Researcher: The target is ATP-dependent Clp protease proteolytic subunit 1, and the binder is a nanobody.

Target sequence: MSNGFQMPTSRYVLPSFIEQSAYGTKETNPYAKLFEERIIFLGTQVDDTSANDIMAQLLVLEGMDPDRDITLYINSPGGSFTALMAIYDTMQYVRPDVQTVCLGQAASAAAVLLAAGAPGKRAVLPNSRVLIHQPATQGTQGQVSDLEIQAAEIERMRRLMETTLAEHTGKTAEQIRIDTDRDKILTAEEALEYGIVDQVFDYRKLKR

Starting nanobody: EVQLVESGGGLVQAGGSLRLSCVASGIDVEDYYLAWYRQPPGNERDWVATIGGDVSRYADSVKGRFTVSRDNAKNTLYLQMNSLEPEDTATYYCWDFPNQIWGQGTLVTVSS

Backbone model:
């Protein structure tokens, strides 16, 4: 029953807390605190809105300190290829290394972002999953010339995804194409062996 | 407290070999992924190699020449560097990604 509230966001609860500063107290939240530590959290589907938010954060952190690493935490089901490439290009564009860490899942477009972290600075937690697959068609209908234009663009996107993953995994573009013909679901260890990440993080409390 | 201490650097002729060590405390190298980086003079740090579990990965520039290994009893990570070239001259660091901890580094100079 809709009793006048807006549709809930994908966020369950955003807690806030009070922090003391040189200028008095301020209210803040977990994502703002992470951002102060140069940590960007990609916890949603990759679309134009989330891509713009991630790109803006990358550029701001570069401007604040071009010599300190930025960390991108990823828990995402994937999303738009064009939004992915906007984030990807910005990650390669900014001066700081961008570390990537998967904290749950990195599917489709998000798996490409995970692999695109700086060499040696890509990681996954032990129970995470990584899914790679080819861009899907939407089953578009139309005149022959319209279908030809759409097919050419989809093939361009597929080749771009394949070469991008190949560059960051050490596989050939041909091997990527074979592996992504169907969904390929990787465990944390399999993602490491495939070359998407450089490490599988251990649980901190088990080492202390 | 996690600490990483590198050693084994020095001056070596091109074509020579050197083995670096990274002694860890506060973590167990057996259960951990650790990495070697190097910083050539006047340049940024570059990833060299990572070891963890049964997996080792190497940067293209060192594949076939460098080998990463570990000795769990000594809690020590090794980097065996063979067929050294002047381009391998750098300060070598080990790095603990989860804790964001670097060692102090050990200098390797490869003379022609």
């Amino acid at each position: 029953m809709s009793n006048g509230f807006q549709m809930p966001t994908s966020r369950y609860v955003l807690p806030s807390f009070i922090e003391q500063s040189a200028y008095g107290t301020k209210e803040t939240n977990p994502y703002a605190k992470l951002f102060e530590e140069r940590i960007i959290f990609l916890g949603t589907q990759v679309d134009d809105t989330s891509a713009n938010d991630i790109m803006a954060q990358l550029l701001v952190l570069e401007g604040m300190d071009p010599d300190r690493d930025i960390t991108l935490y990823i828990n995402s089901p994937g999303g738009s290829f064009t939004a992915l490439m906007a984030i990807y290009d910005t990650m390669q564009y900014v001066r700081p290394d961008v570390q990537t860490v998967c904290l749950g899942q990195a599917a489709s477009a998000a798996a490409v972002l995970l692999a695109a972290g700086a060499p040696g600075k890509r990681a996954v937690l032990p129970n995470s999953r990584v899914l790679i697959h080819q861009p899907a068609t939407q089953g578009t209908q139309g005149q022959v010339s319209d279908l030809e234009i759409q097919a050419a663009e989809i093939e361009r996107m597929r080749r771009l995804m394949e070469t991008t993953l190949a560059e960051h995994t050490g596989k050939t573009a041909e091997q990527i194409r074979i592996d992504t013909d169907r969904d390929k679901i990787l465990t944390a260890e399999e993602a490491l062996e495939y070359g998407i990440v450089d490490q599988v993080f251990d649980y901190r409390k088990l080492k202390r | 407290e996690v600490q990483l201490v590198e050693s084994g650097g020095g001056l070596v002729q091109a074509g020579g070999s050197l083995r670096l060590s990274c002694v860890a405390s506060g973590i167990d190298v057996e259960d951990y992924y650790l990495a070697w980086y190097r910083q050539p003079p006047g340049n940024e740090r570059d990833w060299v190699a990572t070891i963890g579990g049964d997996v080792s990965r190497y940067a293209d520039s060192v594949k076939g020449r460098f080998t990463v290994s570990r000795d769990n009893a000594k809690n020590t990570l090794y980097l065996q560097m063979n067929s050294l070239e002047p381009e391998d001259t750098a300060t070598y660091y080990c790095w603990d990604f989860p804790n964001q901890i670097w060692g102090q580094g050990t200098l390797v100079t490869v003379s022609s």

Numbering runs sequentially along each chain, with no antibody scheme. How does the starting design sit?

Modeller: The structures, and every statement about binding, are computed predictions rather than measurements. The nanobody lies mostly against target strands and loops. In CDR3, F97 nestles among target Q99, V101, K121, R122, A123, Q199 and F201, while binder W95 rests on target K121 and binder P98 on target F201. Framework residues Y37 and W47 meet the target loop from P119 to K121.

In CDR1, D31 and Y32 touch target K207, and binder Y33 lies against target L192, Q199 and V200. In CDR2, V55 contacts target L192, and binder R57 forms a salt bridge with target D198, close to the like charge of target R122.

Researcher: What does G26A/T50N do?

Modeller: Predicted binding is improved, so this variant becomes the current lead. In CDR2, T50 only grazes target D198 and Q199, whereas the longer asparagine hydrogen-bonds to the D198 backbone. Position 26 in CDR1 has no lasting contact either way. Binder R57 gains a hydrogen bond to the target T169 backbone, while binder Y33 and Y37 lose theirs to target E189 and G120, respectively. N50 is the more visible change, but neither is tested alone.

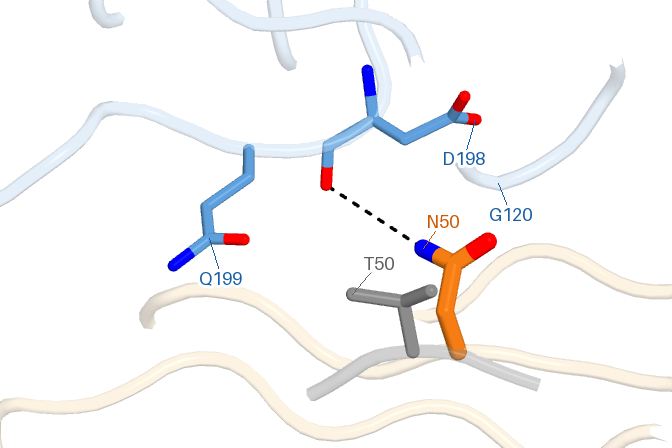
T50N is shown with the old side chain gray, the new one orange, and target G120, D198 and Q199 blue. Only one of the repeated predictions is pictured each time, with dashes for its possible hydrogen bonds; some don't hold up in repeat predictions, and the text doesn't count them.

Researcher: On that lead, how does Y32D/F97Y fare?

Modeller: It is a far poorer predicted binder, with no reliable placement on the target. In the current lead, Y32 has no stable contact, while F97 fits against target Q99, K121, R122, A123 and F201. Tyrosine's hydroxyl may be hard to bury there, though the new negative charge in CDR1 could also matter.

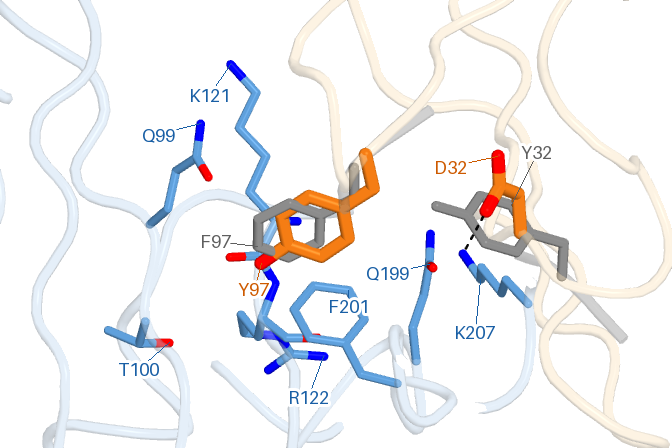
Y32D/F97Y is shown with target Q99, K121, F201 and K207.

Researcher: What about Y33H/R57H, in CDR1 and CDR2?

Modeller: Predicted binding is much weaker. Binder Y33 leans on target Q199, and binder R57 reaches the target T169 backbone. Histidine offers a smaller ring than tyrosine and less reach than arginine, so either contact could suffer. The variant has no trustworthy docked structure to show which.

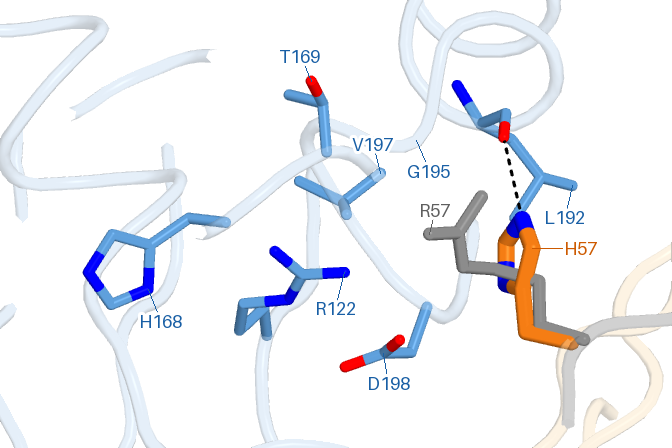
R57H appears with target R122, T169, L192 and D198.

Researcher: And R57K/F97Y?

Modeller: By the model, it is far less likely to bind, and its position is uncertain. Lysine keeps the positive charge near target R122 but lacks arginine's branched hydrogen-bonding group. That could cost the bond to target T169, while the hydroxyl at binder position 97 is again a suspect.

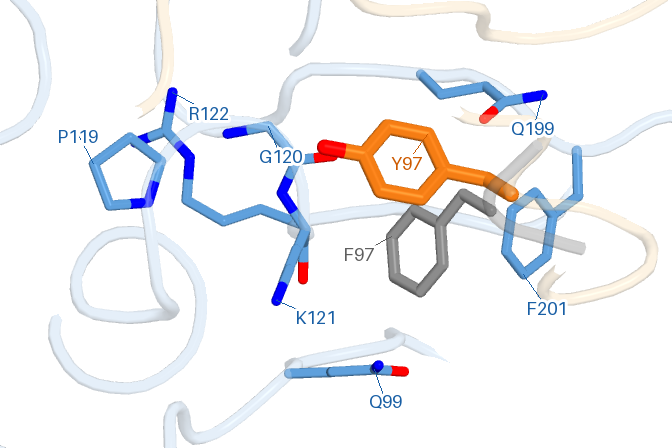
F97Y is laid onto the earlier design's pose beside target Q99, K121 and F201.

Researcher: What happens with Y33L/F97Q?

Modeller: The pair is computed to be strongly unfavorable, and no dependable complex emerges. Both changes remove aromatic rings, one from target Q199 and the other from the patch around target A123 and F201. Flexible, polar glutamine probably replaces phenylalanine's flat, nonpolar face poorly, but the leucine may share responsibility.

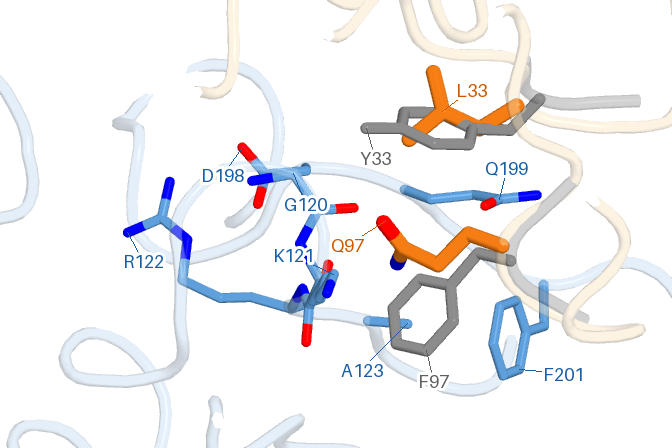
Y33L/F97Q is overlaid on the earlier pose with target A123, Q199 and F201.

Researcher: How does F97W do by itself?

Modeller: It is a poorer predicted binder, though it still docks. Tryptophan keeps the phenylalanine's packing partners, adds target V101, and hydrogen-bonds to target Q99. Those contacts do not explain the decline. One possibility is that the larger ring is awkward for the surrounding CDR3 loop to accommodate.

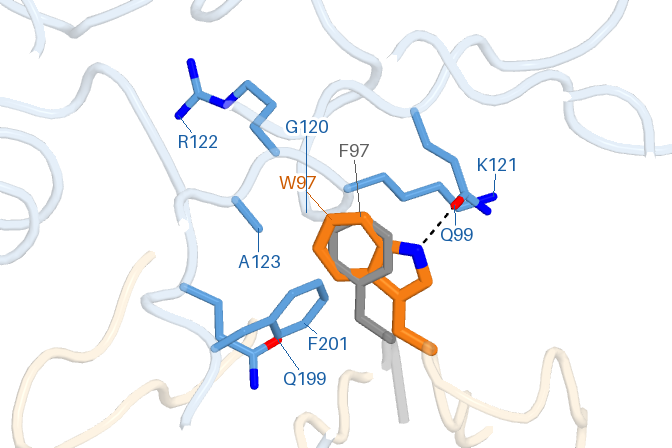
F97W is shown among target Q99, K121, R122, A123 and F201.

Researcher: What about the adjacent CDR3 changes F97I/P98G?

Modeller: Predicted binding is greatly reduced, leaving the new contacts unclear. In the current lead, both residues press against target F201. Isoleucine is hydrophobic but branched rather than flat, and glycine removes proline's packing surface and backbone restraint. A poorer fit, a looser loop or both could be responsible.

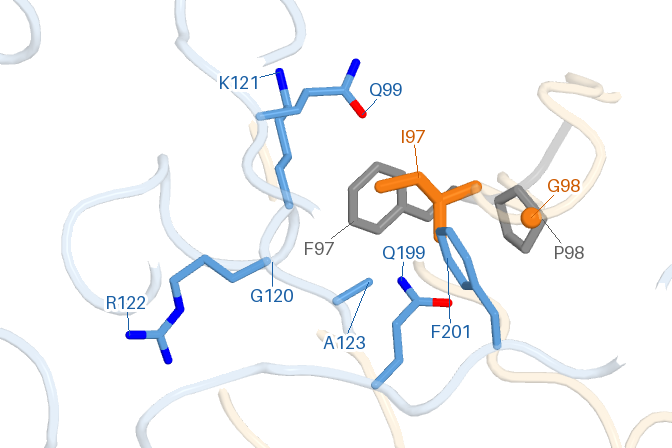
F97I/P98G appears beside target Q99, K121, A123 and F201.

Researcher: What comes of R57Q/F97H?

Modeller: This is a much poorer predicted binder, without a well-defined placement. Glutamine removes the like charge near target R122, but may not reach the target T169 backbone. Histidine keeps a ring at binder position 97, though a smaller, more polar one that may suit target A123 and F201 less well. Any relief of repulsion appears outweighed.

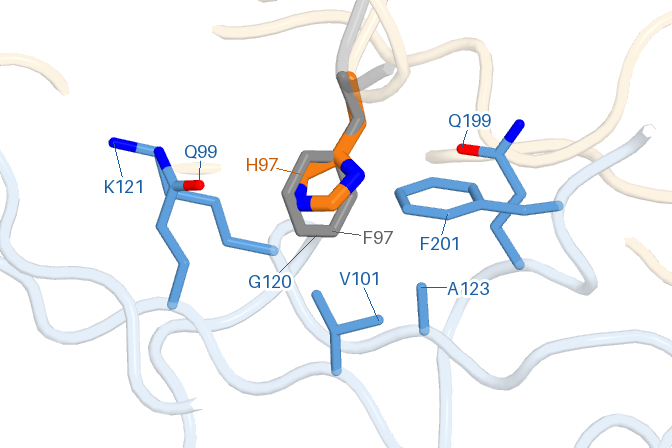
F97H is superimposed on the earlier pose near target Q99, V101 and F201.

Researcher: And R57Q/F97M?

Modeller: Again, predicted binding is far weaker, and the model cannot place the nanobody with confidence. Methionine is nonpolar but lacks the rigid face that F97 presents to the target. Hydrophobicity alone may be insufficient, although R57Q is shared with the previous variant and could account for both declines.

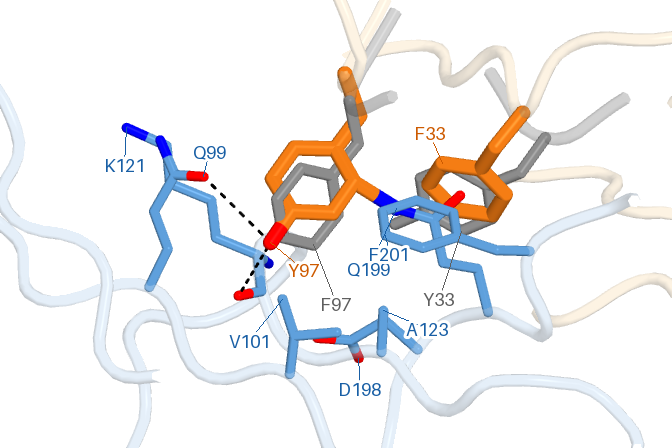
F97M is laid onto the earlier pose alongside target Q99, R122 and F201.

Researcher: How about Y33F/F97Y?

Modeller: It is computed to be highly unfavorable, with no credible docking arrangement. Both rings survive, but a hydroxyl leaves the residue beside target Q199 and appears on the one beside target F201. Binder Y33 shows no hydrogen bond in the current lead, so suspicion leans toward F97Y, without establishing it.

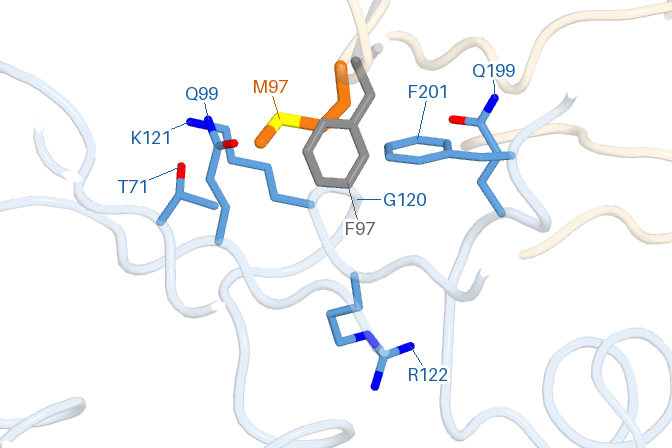
Y33F/F97Y is shown with target Q99, A123, Q199 and F201.

Researcher: What does G52W/F97E give?

Modeller: The model makes it much less likely to bind and offers no reliable contacts. G52 in CDR2 just brushes target L192, and tryptophan could crowd that spot or distort the loop. Glutamate might seem suited to target K121 and R122, but phenylalanine's packing there suggests a site where burying a charge is costly.

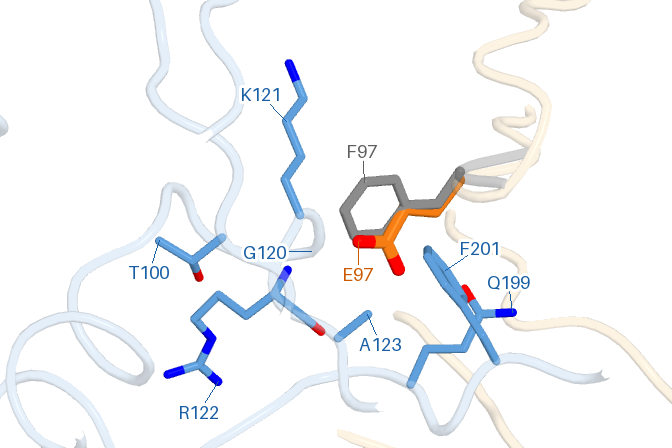
F97E is overlaid on the earlier pose with target K121, R122 and F201.

Researcher: And Y32Q/F97Y?

Modeller: Predicted binding is sharply reduced, and the docking is unresolved. Neutral glutamine replaces a CDR1 residue with no persistent contact, so no obvious interaction is lost there. F97Y has now accompanied a large decline with four different partner changes. That suggests its hydroxyl fits poorly around target A123 and F201, though it is never tested alone.

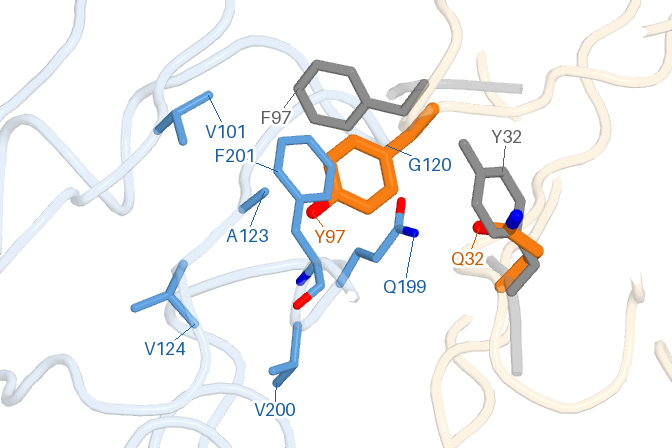
Y32Q/F97Y is superimposed on the earlier pose near target V101, A123 and F201.

Researcher: What is the result for F97W/P98L?

Modeller: Predicted binding is stronger, and both changes join G26A/T50N in the current lead. W97 retains the phenylalanine's packing, extends it to target Q199 and hydrogen-bonds to target Q99. Binder L98 only skims target F201 and K207. Meanwhile, binder Y33 gains contact with target F201 and a hydrogen bond to the target D202 backbone, and binder R57 trades its bond to target T169 for packing against target D198.

Since F97W alone is unfavorable, P98L makes the difference when tryptophan is present. Leucine touches so little that the benefit may come from removing proline's constraint, letting the loop seat the larger ring.

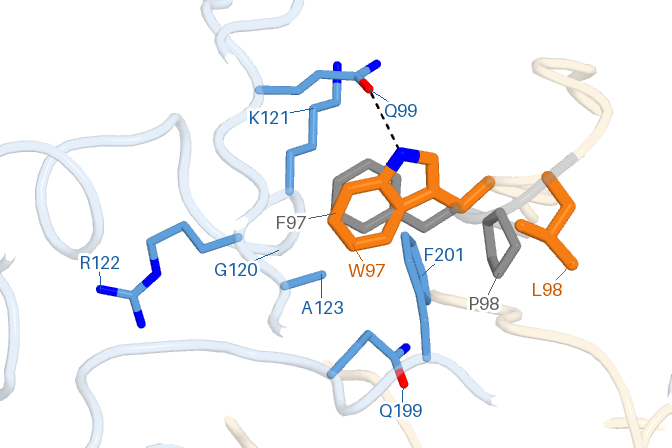
F97W/P98L is shown among target Q99, K121, Q199 and F201.

Researcher: From there, what does G53K in CDR2 do?

Modeller: It gives a far better predicted binder and becomes the current lead. Neither glycine nor lysine holds a target contact, so the effect appears indirect. Nearby, binder N50 exchanges its hydrogen bond to the target D198 backbone for bonds to target Q199 and the G120 backbone, also nestling against that glycine. Binder Y37 loses its packing against target K121. Replacing a flexible glycine may reshape CDR2, though the added charge could also contribute.

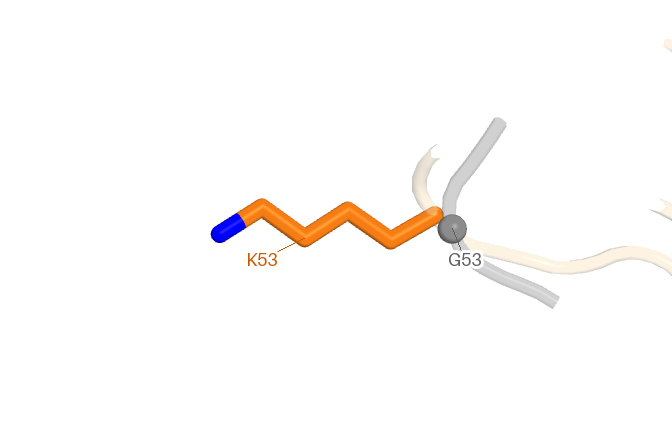
G53K is shown with no target residue close enough to be drawn.

Researcher: How does D31N/N50A compare?

Modeller: Predicted binding is much weaker, and no convincing complex forms in the model. Alanine cannot make the side-chain hydrogen bonds that asparagine can offer target G120 and Q199. In CDR1, D31N removes a negative charge beside target K207. Both losses are plausible causes, and this variant cannot separate them.

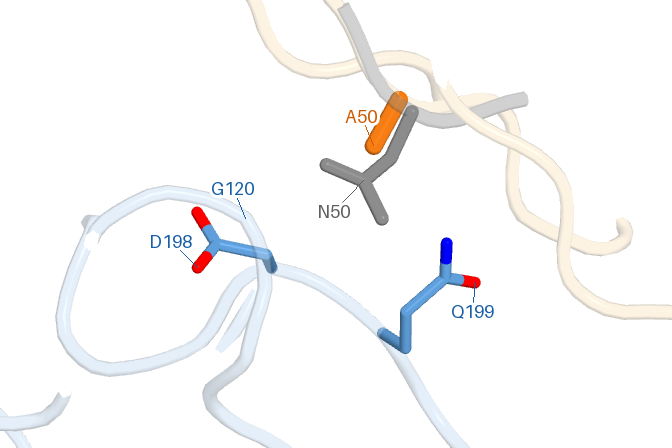
N50A appears beside target G120, D198 and Q199.

Researcher: What about D31E/Y32F?

Modeller: Predicted binding is essentially unchanged, so the current lead stays. E31 keeps the negative charge and the contact with target K207, adding a hydrogen bond to it through the binder backbone. Binder F32 lightly brushes the same lysine, while binder V55 loses its packing against target L192. These small gains and losses may cancel.

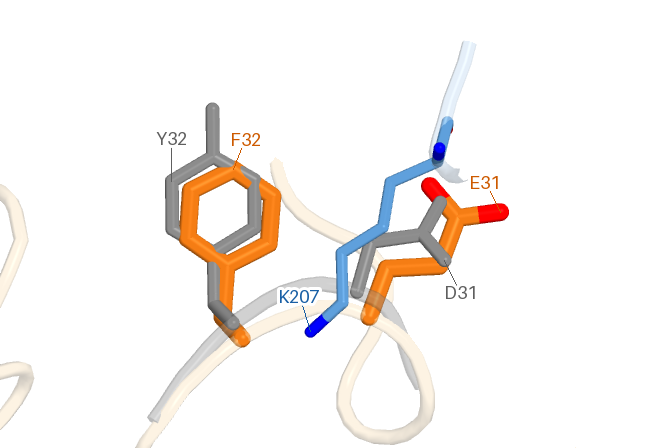
D31E/Y32F is shown with target K207.

Researcher: And I51L, in CDR2?

Modeller: By the model, it is about as likely to bind, and the change is not carried forward. Either residue hydrogen-bonds to target Q199 through its own backbone, which probably explains why a similar side chain is tolerated. Binder R57 loses contact with target G195 at no evident cost.

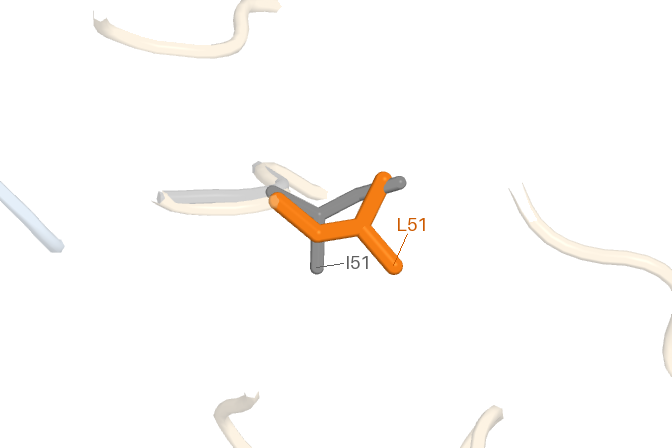
I51L is shown with no target residue near enough to be drawn.

Researcher: Which design is best overall, and what does this target want from a binder?

Modeller: The best is G26A/T50N/G53K/F97W/P98L, a far better predicted binder than the start, with a confidently modelled interface.

Its sequence is: EVQLVESGGGLVQAGGSLRLSCVASAIDVEDYYLAWYRQPPGNERDWVANIGKDVSRYADSVKGRFTVSRDNAKNTLYLQMNSLEPEDTATYYCWDWLNQIWGQGTLVTVSS

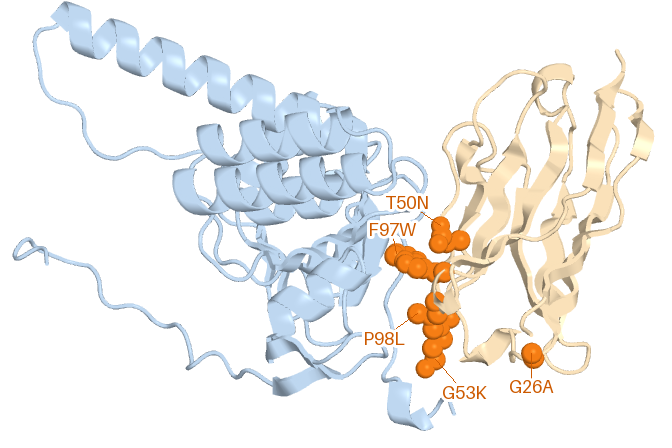
The whole final complex shows the target pale blue, the binder pale orange, and side chains that differ from the start as orange spheres.

Modeller: The predictions favor a broad, mostly nonpolar ring at binder position 97, against target Q99, K121, R122, A123 and F201. Phenylalanine serves beside P98, while tryptophan does better when paired with L98. In CDR2, they favor lysine at 53, apparently acting indirectly, in a design with a hydrogen-bonding amide at 50 facing target G120 and Q199.

The best design also keeps binder Y33 against target Q199 and F201, binder R57 in a salt bridge with target D198, and binder Y37, W47 and W95 along the target loop from P119 to K121. Conservative changes at binder positions 31, 32 and 51 are tolerated.

The predictions disfavor variants with tyrosine, smaller polar residues, an acid or aliphatic side chains at 97, along with those that replace Y33 or R57, or strip both the acid at 31 and the amide at 50. All those warnings come from paired changes, so they apply most firmly to the combinations described.